# A nanobody against peptide deformylase

The starting design was a 117-residue nanobody (VHH) set against peptide deformylase from the Parcubacteria group, with all three CDRs and part of its framework on the target. All structures and binding outcomes here were computed, not measured.

Target sequence: MAKIYPIIKSKNPLLRKVSSEIEPAKFGSNLLKKLFLDMTATMYKKDGIGLAAPQISKNIRMVVINTAEGPICMINPVITKRSTTQELGEEGCLSVPGVFGQVNRYKSVDCQFIDENGQKNLIKANKMMARVIQHEIDHLDGILFIDKLEPGSKSSDRKTERPAVKK

Starting nanobody: DVQLVESGGGVVQPGGSLRLSCVASGYTYDIYAMGWYRQAPGKEREKVAHIYFNGFTGYADSAKGRFTISRDESKNTVYLQMNSLRPEDTAAYYCRAVAGLFSRRYWGQGTLVTVSS

Computed backbone of the complex, before any changes:
């Protein structure tokens, strides 16, 4: 059974620590494969597109992201290339519930990482995936999206928008 | 803005089946996830099932093995096939959409499911 972790919130100082790199000796280990499964299950349960290990109180450089081909694990991810252009887009976070705002991000990034099998990978990401990768790596550096808000763009959850429709 | 219209609720005997539908409109195709929640009288709203943009699904323990979420090819309509219904499944069922990556949640008006002899 996959473990569902509680999500720690923005006032918890653990979210502000820089996460530790995972040692190469642990790459491909059953412990990291289990953590990938548990983080993925937690991400799905909490309706997230991504989850960083600090958000579940684990100070290690590991994230999971739900991609078009399914969930992936990124261990020790590093952005190695960034586009010259950026774009504003709305962000929110499981660790800052009910808060949203516009954040400027690179339109595309190249990201190197180790997968759950211990294999080195490179993803060239654009659009939504580029934004998610940058957001999740910030978590590993103790950075929350609220630190990067475009001035005046902060907003809260909207009420449910349900127009009356006769069946 | 996103609009969600549920249908397919009704009255059914224990052991019966119903198929709920939810049609989303008023958006392009930046819906990240769609799903079903339910709320019985006096209870808090709880997740039943969801489907992500990539086709992956998830279920609450109470729904596993009995309920199936699916989506049409256009990705603007989701279904909840509910089999082996029990009186405790009696609730208002709400469609929910998550638009954008980290983003806002939209709810339908709900469709009532009653399971009674």

Numbering is sequential along each chain, with no antibody scheme. CDR1 lay against target Gly48 and Ile49, while CDR2 covered target Tyr44 and the stretch from Asn66 to Pro71. CDR3 reached between target Ile49, the Glu90 region and the helix carrying Arg131. Binder Tyr37, Lys47 and Arg96 gathered around target Asp47.

Each variant was compared with the parent, meaning the best design up to that point. All mutations were in the binder.

## Contacts across the three CDRs

L101V shortened a CDR3 leucine that packed on target Ile49, Met128, Arg131 and Val132. The mutation seemed to leave predicted affinity intact, and the parent stayed. Valine still reached target Arg131 and Val132, suggesting that a smaller hydrophobic group could serve this patch.

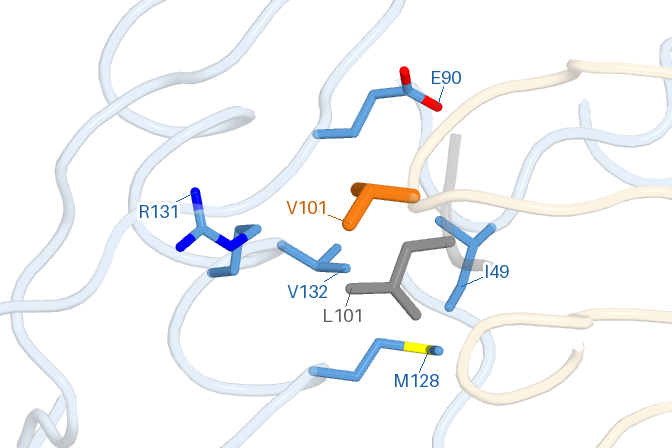
L101V near target Ile49, Met128, Arg131 and Val132, with the old side chain gray, the new one orange and target residues blue. The close-ups each come from a single predicted structure, whose polar contacts are dashed; the text follows the consensus of the predictions, so the two can differ.

Y32F and Y52T changed two tyrosines. Binder Tyr32 packed on target Gly48 and Ile49 and hydrogen-bonded to Asn66 and the Gly48 backbone; binder Tyr52 packed on target Tyr44 and bonded to its backbone. In the modelling, the pair appeared to compromise binding. No reliable pose emerged. Losing either tyrosine's hydrogen bonding could have been responsible.

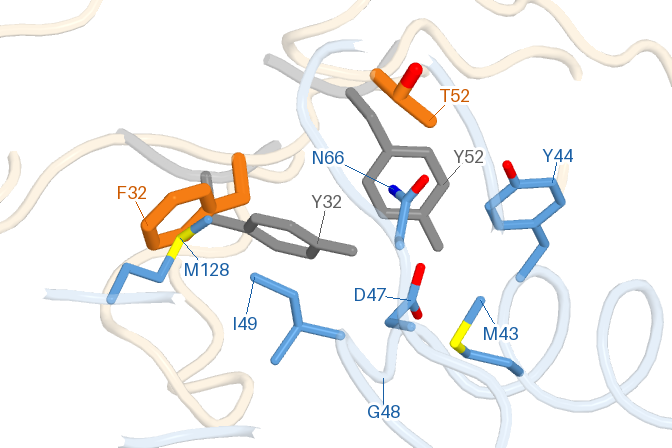
Y32F and Y52T near target Tyr44, Gly48, Ile49 and Asn66.

Y32F was also paired with N54I, replacing a CDR2 asparagine that hydrogen-bonded to target Asn66 and the Thr67 backbone and lay on Ala68. This combination probably left the binder holding less tightly, by prediction. Its placement was uncertain. Both mutations removed polar groups with partners on the target, a plausible shared cost.

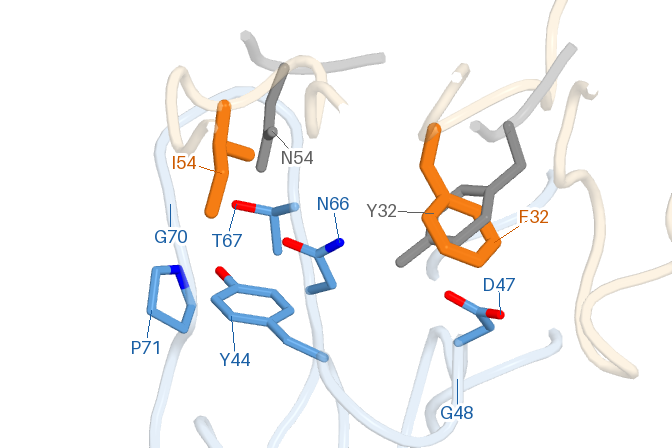
N54I and Y32F near target Tyr44, Gly48, Asn66 and Thr67.

Y52N and F53W altered the binder's tyrosine on target Tyr44 and its phenylalanine on target Thr67 and Ala68. The predicted effect on binding, judged against the parent, was a reduction. The complex could not be modelled with confidence. Asparagine may have been too short, or tryptophan too bulky.

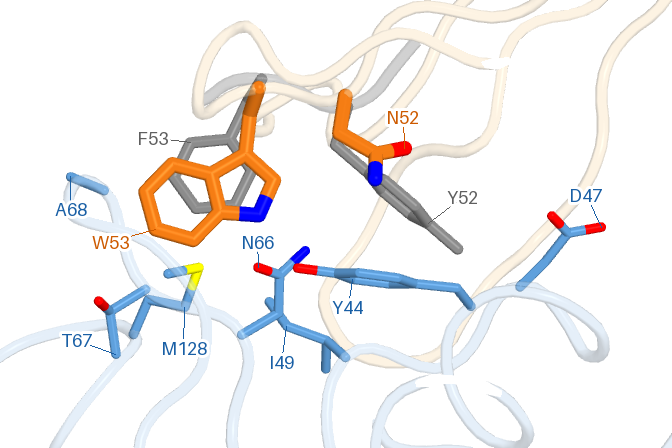
F53W and Y52N near target Tyr44, Thr67 and Ala68.

S103W and R104F made two CDR3 positions aromatic. Binder Ser103 only grazed target Phe100, whereas binder Arg104 formed a salt bridge with target Glu90 and a hydrogen bond to Ser155. The pair seemed to diminish predicted affinity and gave no dependable pose. Phenylalanine could supply neither polar interaction, though the tryptophan may also have contributed.

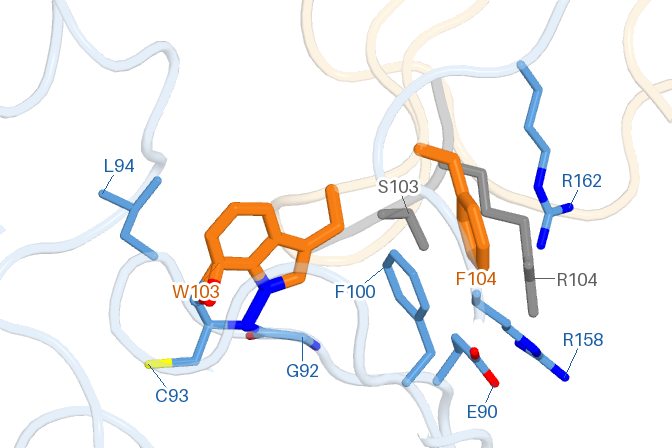
S103W and R104F near target Glu90, Leu94 and Phe100.

F56S and L101W replaced a phenylalanine lying on target Gly70 and Pro71 and the leucine against the target's Arg131 helix. Computationally, they appeared to weaken binding. With no convincing pose, lost packing at binder position 56 and crowding at 101 both remained possible causes.

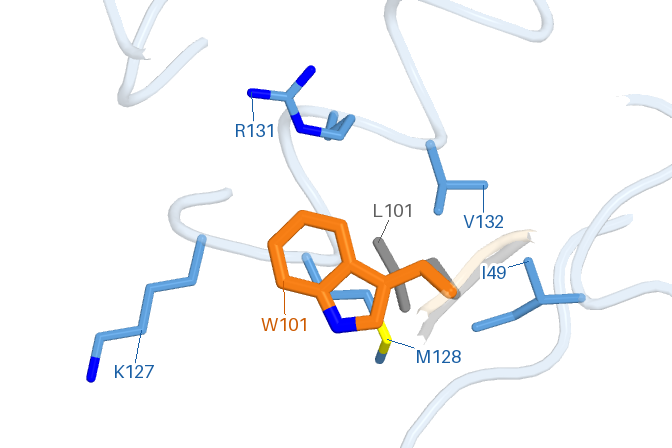
L101W near target Ile49, Met128, Arg131 and Val132.

F102Q and R105K came next. Binder Phe102 packed on target Ile49, Glu91, Gly92, Arg131, Val132 and His135, while binder Arg105 merely brushed target Lys46 and Asp47. The prediction was that this variant probably bound less tightly. It had no trustworthy pose. Glutamine may have been awkward to bury where the ring had sat, but it was not tested alone.

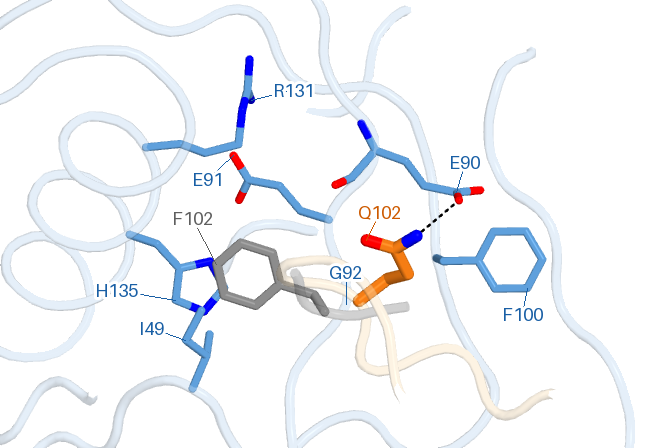
F102Q near target Ile49, Glu91, Gly92 and His135.

N54D and F102G put a charge on the asparagine facing target Asn66 and Thr67 and removed that same widely packed phenylalanine side chain. The computed effect on binding was an improvement, and this variant became the parent. Binder Asp54 hydrogen-bonded to target Tyr44 and packed on Ala68 and Gly70. Binder Gly102 made little contact, but binder Leu101 now reached target Glu91, and binder Tyr32 traded its earlier hydrogen bonds for one to the target's Asp47 backbone. Glycine may have let CDR3 settle differently, although neither mutation could be credited separately.

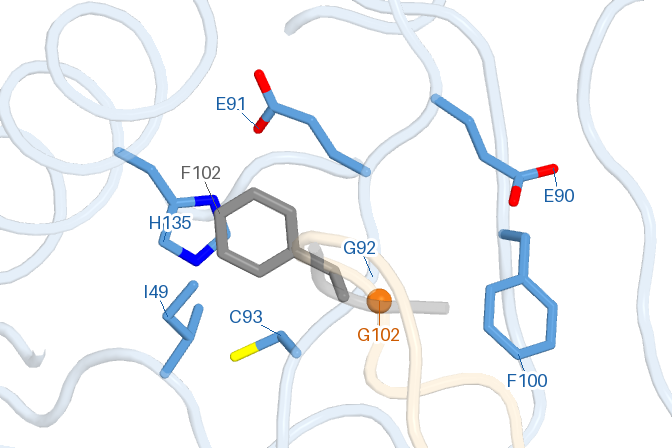
F102G near target Ile49, Glu91, Gly92 and His135.

## CDR2 and the surface around target Tyr44

H50W and D54E enlarged a histidine that skimmed target Tyr44 and Asp47 and lengthened the aspartate bonded to target Tyr44. They seemed to lower predicted affinity. The pose shifted, binder Trp50 found no stable contact, and binder Glu54 lacked the bond to target Tyr44. Added bulk at either site may have displaced CDR2.

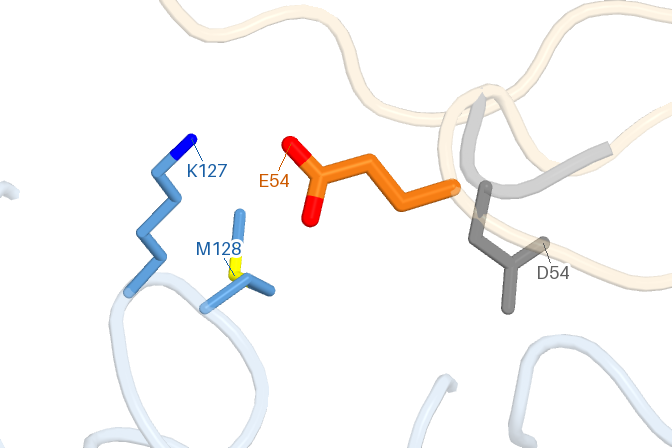
D54E near target Lys127 and Met128, with the parent superposed on the variant's pose.

D54R alone reversed the charge of the aspartate nestled against target Tyr44, Ala68 and Gly70. In the modelling, it appeared to compromise binding severely, and no credible pose was found. A long, positive side chain was presumably a poor match for a site occupied by a short hydrogen-bond acceptor.

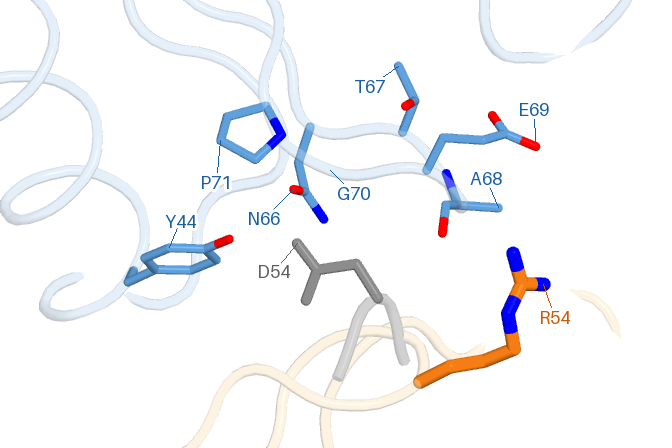
D54R, superposed on the parent's pose, near target Tyr44, Asn66, Ala68 and Gly70.

G58L added a side chain at a CDR2 position with no consistent target contact. It probably left the binder gripping more tightly, according to the prediction, and was carried forward. Binder Leu58 packed on target Tyr44, with no other contact changes noted. Extra nonpolar cover for that ring was the likely benefit.

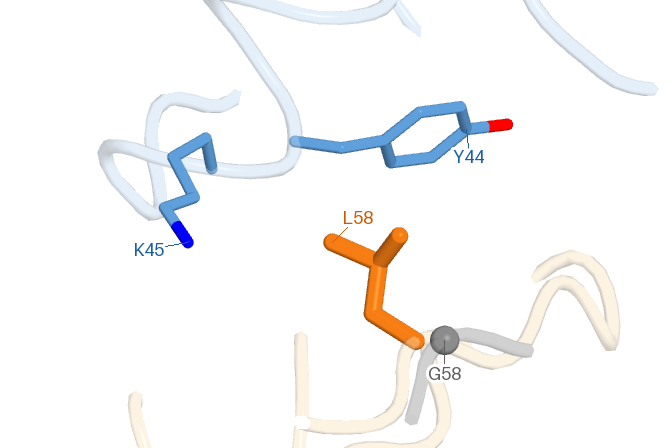
G58L near target Tyr44 and Lys45.

D54N and F56K were made in this new parent, where binder Asp54 hydrogen-bonded to target Tyr44 and Asn66, and binder Phe56 packed on target Tyr44. The predicted effect was a reduction in binding. Asparagine kept those bonds and lysine still touched the ring, but binder Phe53 lost its packing on target Asn66 and Thr67. The contacts did not reveal which mutation was responsible.

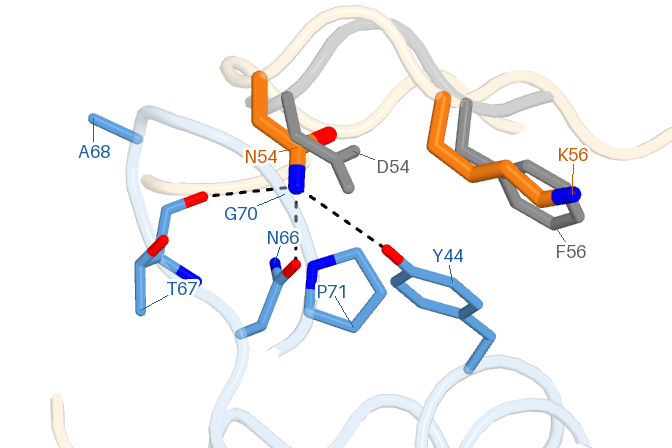
D54N and F56K near target Tyr44, Asn66, Thr67 and Gly70.

## CDR3 and the neighbouring CDR2 contacts

S103G and R105Y changed two residues that by now engaged target Asp47, the serine through a hydrogen bond to its backbone and the arginine through a salt bridge. The pair seemed to enhance predicted affinity, and the variant became the parent. Binder Tyr105 both hydrogen-bonded to and packed on target Asp47, while binder Lys47 gained a salt bridge to it. Binder Gly103 hardly touched the target, but binder Leu101 gained a backbone-to-backbone hydrogen bond with target Gly92. Loop freedom, the tyrosine's fit, or both may have helped.

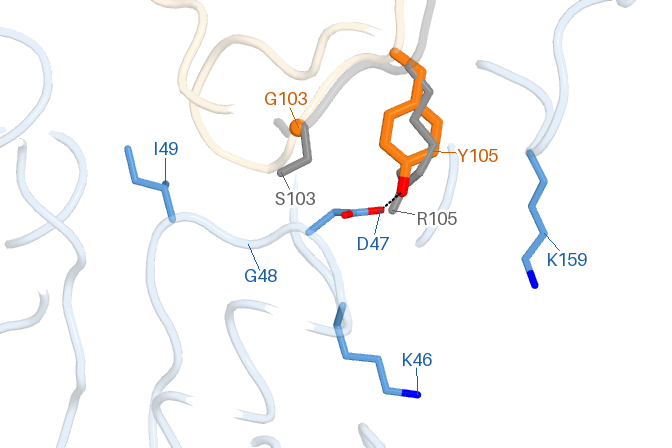
R105Y and S103G near target Lys46, Asp47 and Gly48.

Y52P replaced the tyrosine that packed on target Tyr44 and bonded to its backbone. Computationally, it appeared to damage binding greatly, leaving no reliable pose. Proline removed both ring and hydroxyl and may have distorted CDR2. Together with the earlier threonine and asparagine variants, this suggested that the tyrosine was an anchor.

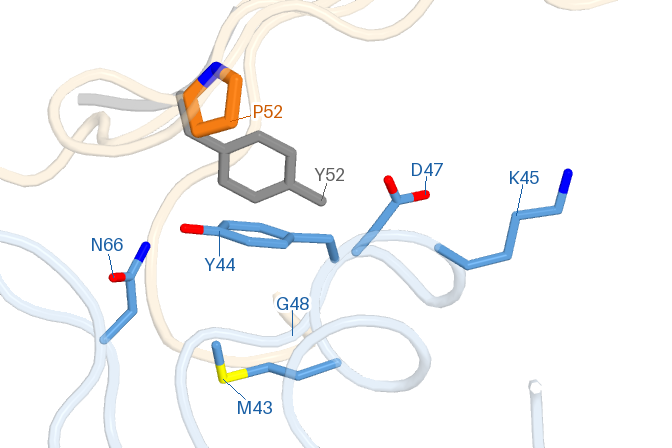
Y52P, superposed on the parent's pose, near target Met43, Tyr44 and Asp47.

D54H and R104L replaced the aspartate bonded to target Tyr44 and Asn66 and the arginine that engaged target Glu90, Phe100 and Ser155. The modelled variant probably bound far less tightly. Its pose shifted, and although histidine kept the hydrogen bonds, leucine retained only the packing on target Phe100. The missing salt bridge was a plausible cause, though the histidine could not be excluded.

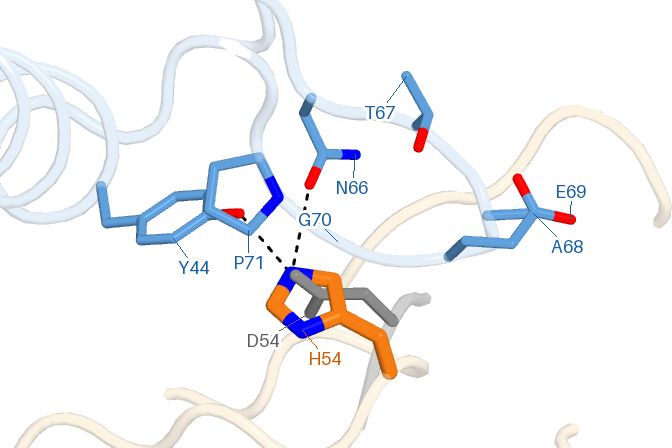
D54H near target Tyr44, Asn66, Ala68 and Gly70.

G100A and L101Y enlarged a glycine that grazed target Met128 and the leucine that packed on target Glu91, Arg131, Val132 and His135 and bonded to Gly92. The predicted effect on binding was about neutral, so the parent stayed. Alanine made little contact. Tyrosine packed on target Met128 and Arg131 and bonded to the Met128 backbone, perhaps offsetting the leucine contacts it gave up.

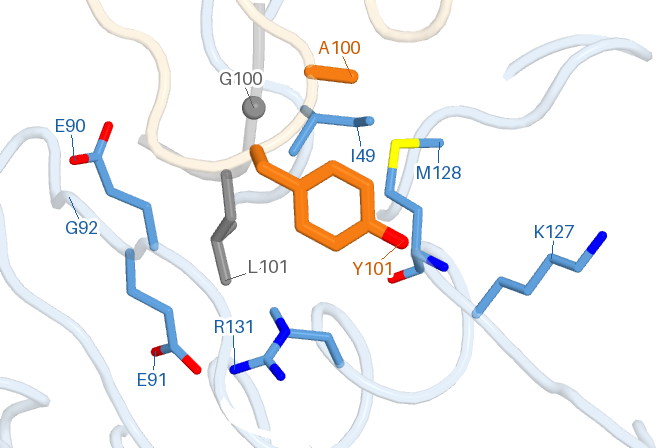
L101Y and G100A near target Ile49, Met128 and Arg131.

G103N restored a side chain where glycine had only light contact with target Phe100. It seemed to diminish predicted affinity. Yet asparagine packed on target Asp47 and hydrogen-bonded to the backbone of target Lys46 and Asp47. These gains did not explain the result; the loop may simply have preferred glycine's conformational freedom.

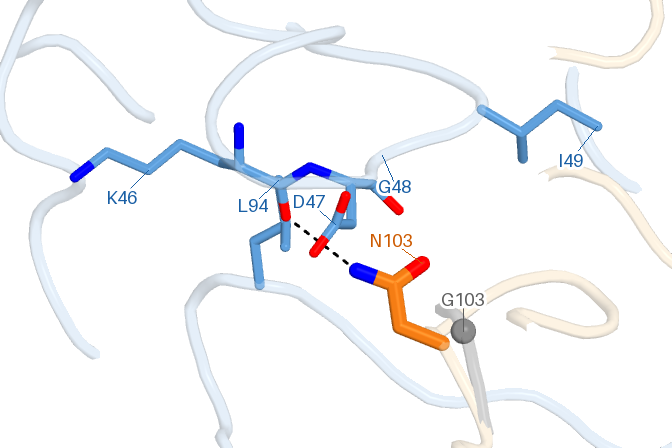
G103N near target Lys46, Asp47 and Gly48.

R104F, this time alone, replaced the arginine paired with target Glu90, bonded to Ser155 and resting on Phe100. In the modelling, it appeared to compromise binding heavily. Phenylalanine packed on target Glu90 and Phe100 but made neither polar interaction. Packing apparently could not replace them, consistent with both earlier variants that removed this arginine.

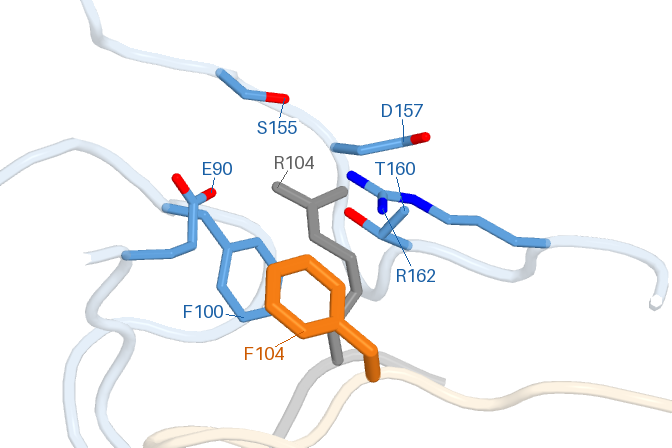
R104F near target Glu90, Phe100 and Ser155.

## The resulting interface

The best design overall carried N54D, G58L, F102G, S103G and R105Y. Its predicted binding was far better than that of the starting design, and its interface was modelled with confidence.

Final nanobody: DVQLVESGGGVVQPGGSLRLSCVASGYTYDIYAMGWYRQAPGKEREKVAHIYFDGFTLYADSAKGRFTISRDESKNTVYLQMNSLRPEDTAAYYCRAVAGLGGRYYWGQGTLVTVSS

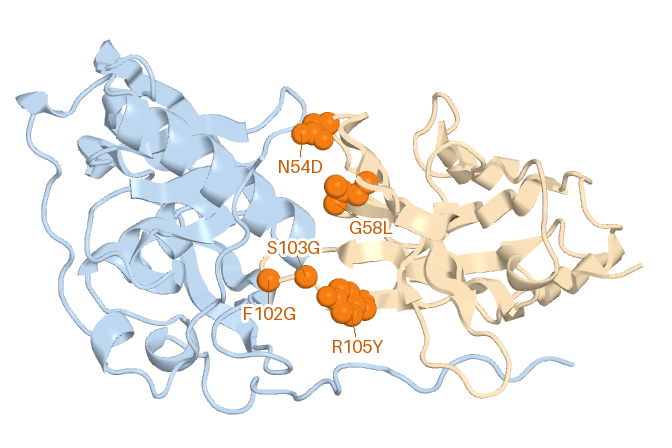
The whole final complex, with the target pale blue, the binder pale orange and side chains that differ from the start as orange spheres.

The predictions favored surrounding target Tyr44 with binder Tyr52, Phe56 and Leu58, plus a short acceptor, Asp54, bonded to target Tyr44 and Asn66. Binder Phe53 packed alongside on target Ile49 and Asn66 to Ala68. Target Asp47 was served by positive charges from binder Lys47 and Arg96 and by hydrogen bonds from binder Tyr32 and Tyr105, although these were not tested singly.

In CDR3, the predictions favored Arg104 opposite target Glu90, a hydrophobic residue at binder position 101 against the target's Arg131 helix, and glycines at binder positions 102 and 103, with more direct evidence for the latter. Position 101 accepted valine or tyrosine without predicted gain. The clearest things to avoid in the binder were proline in place of Tyr52, a long positive side chain at 54, asparagine at 103, and a nonpolar replacement for Arg104.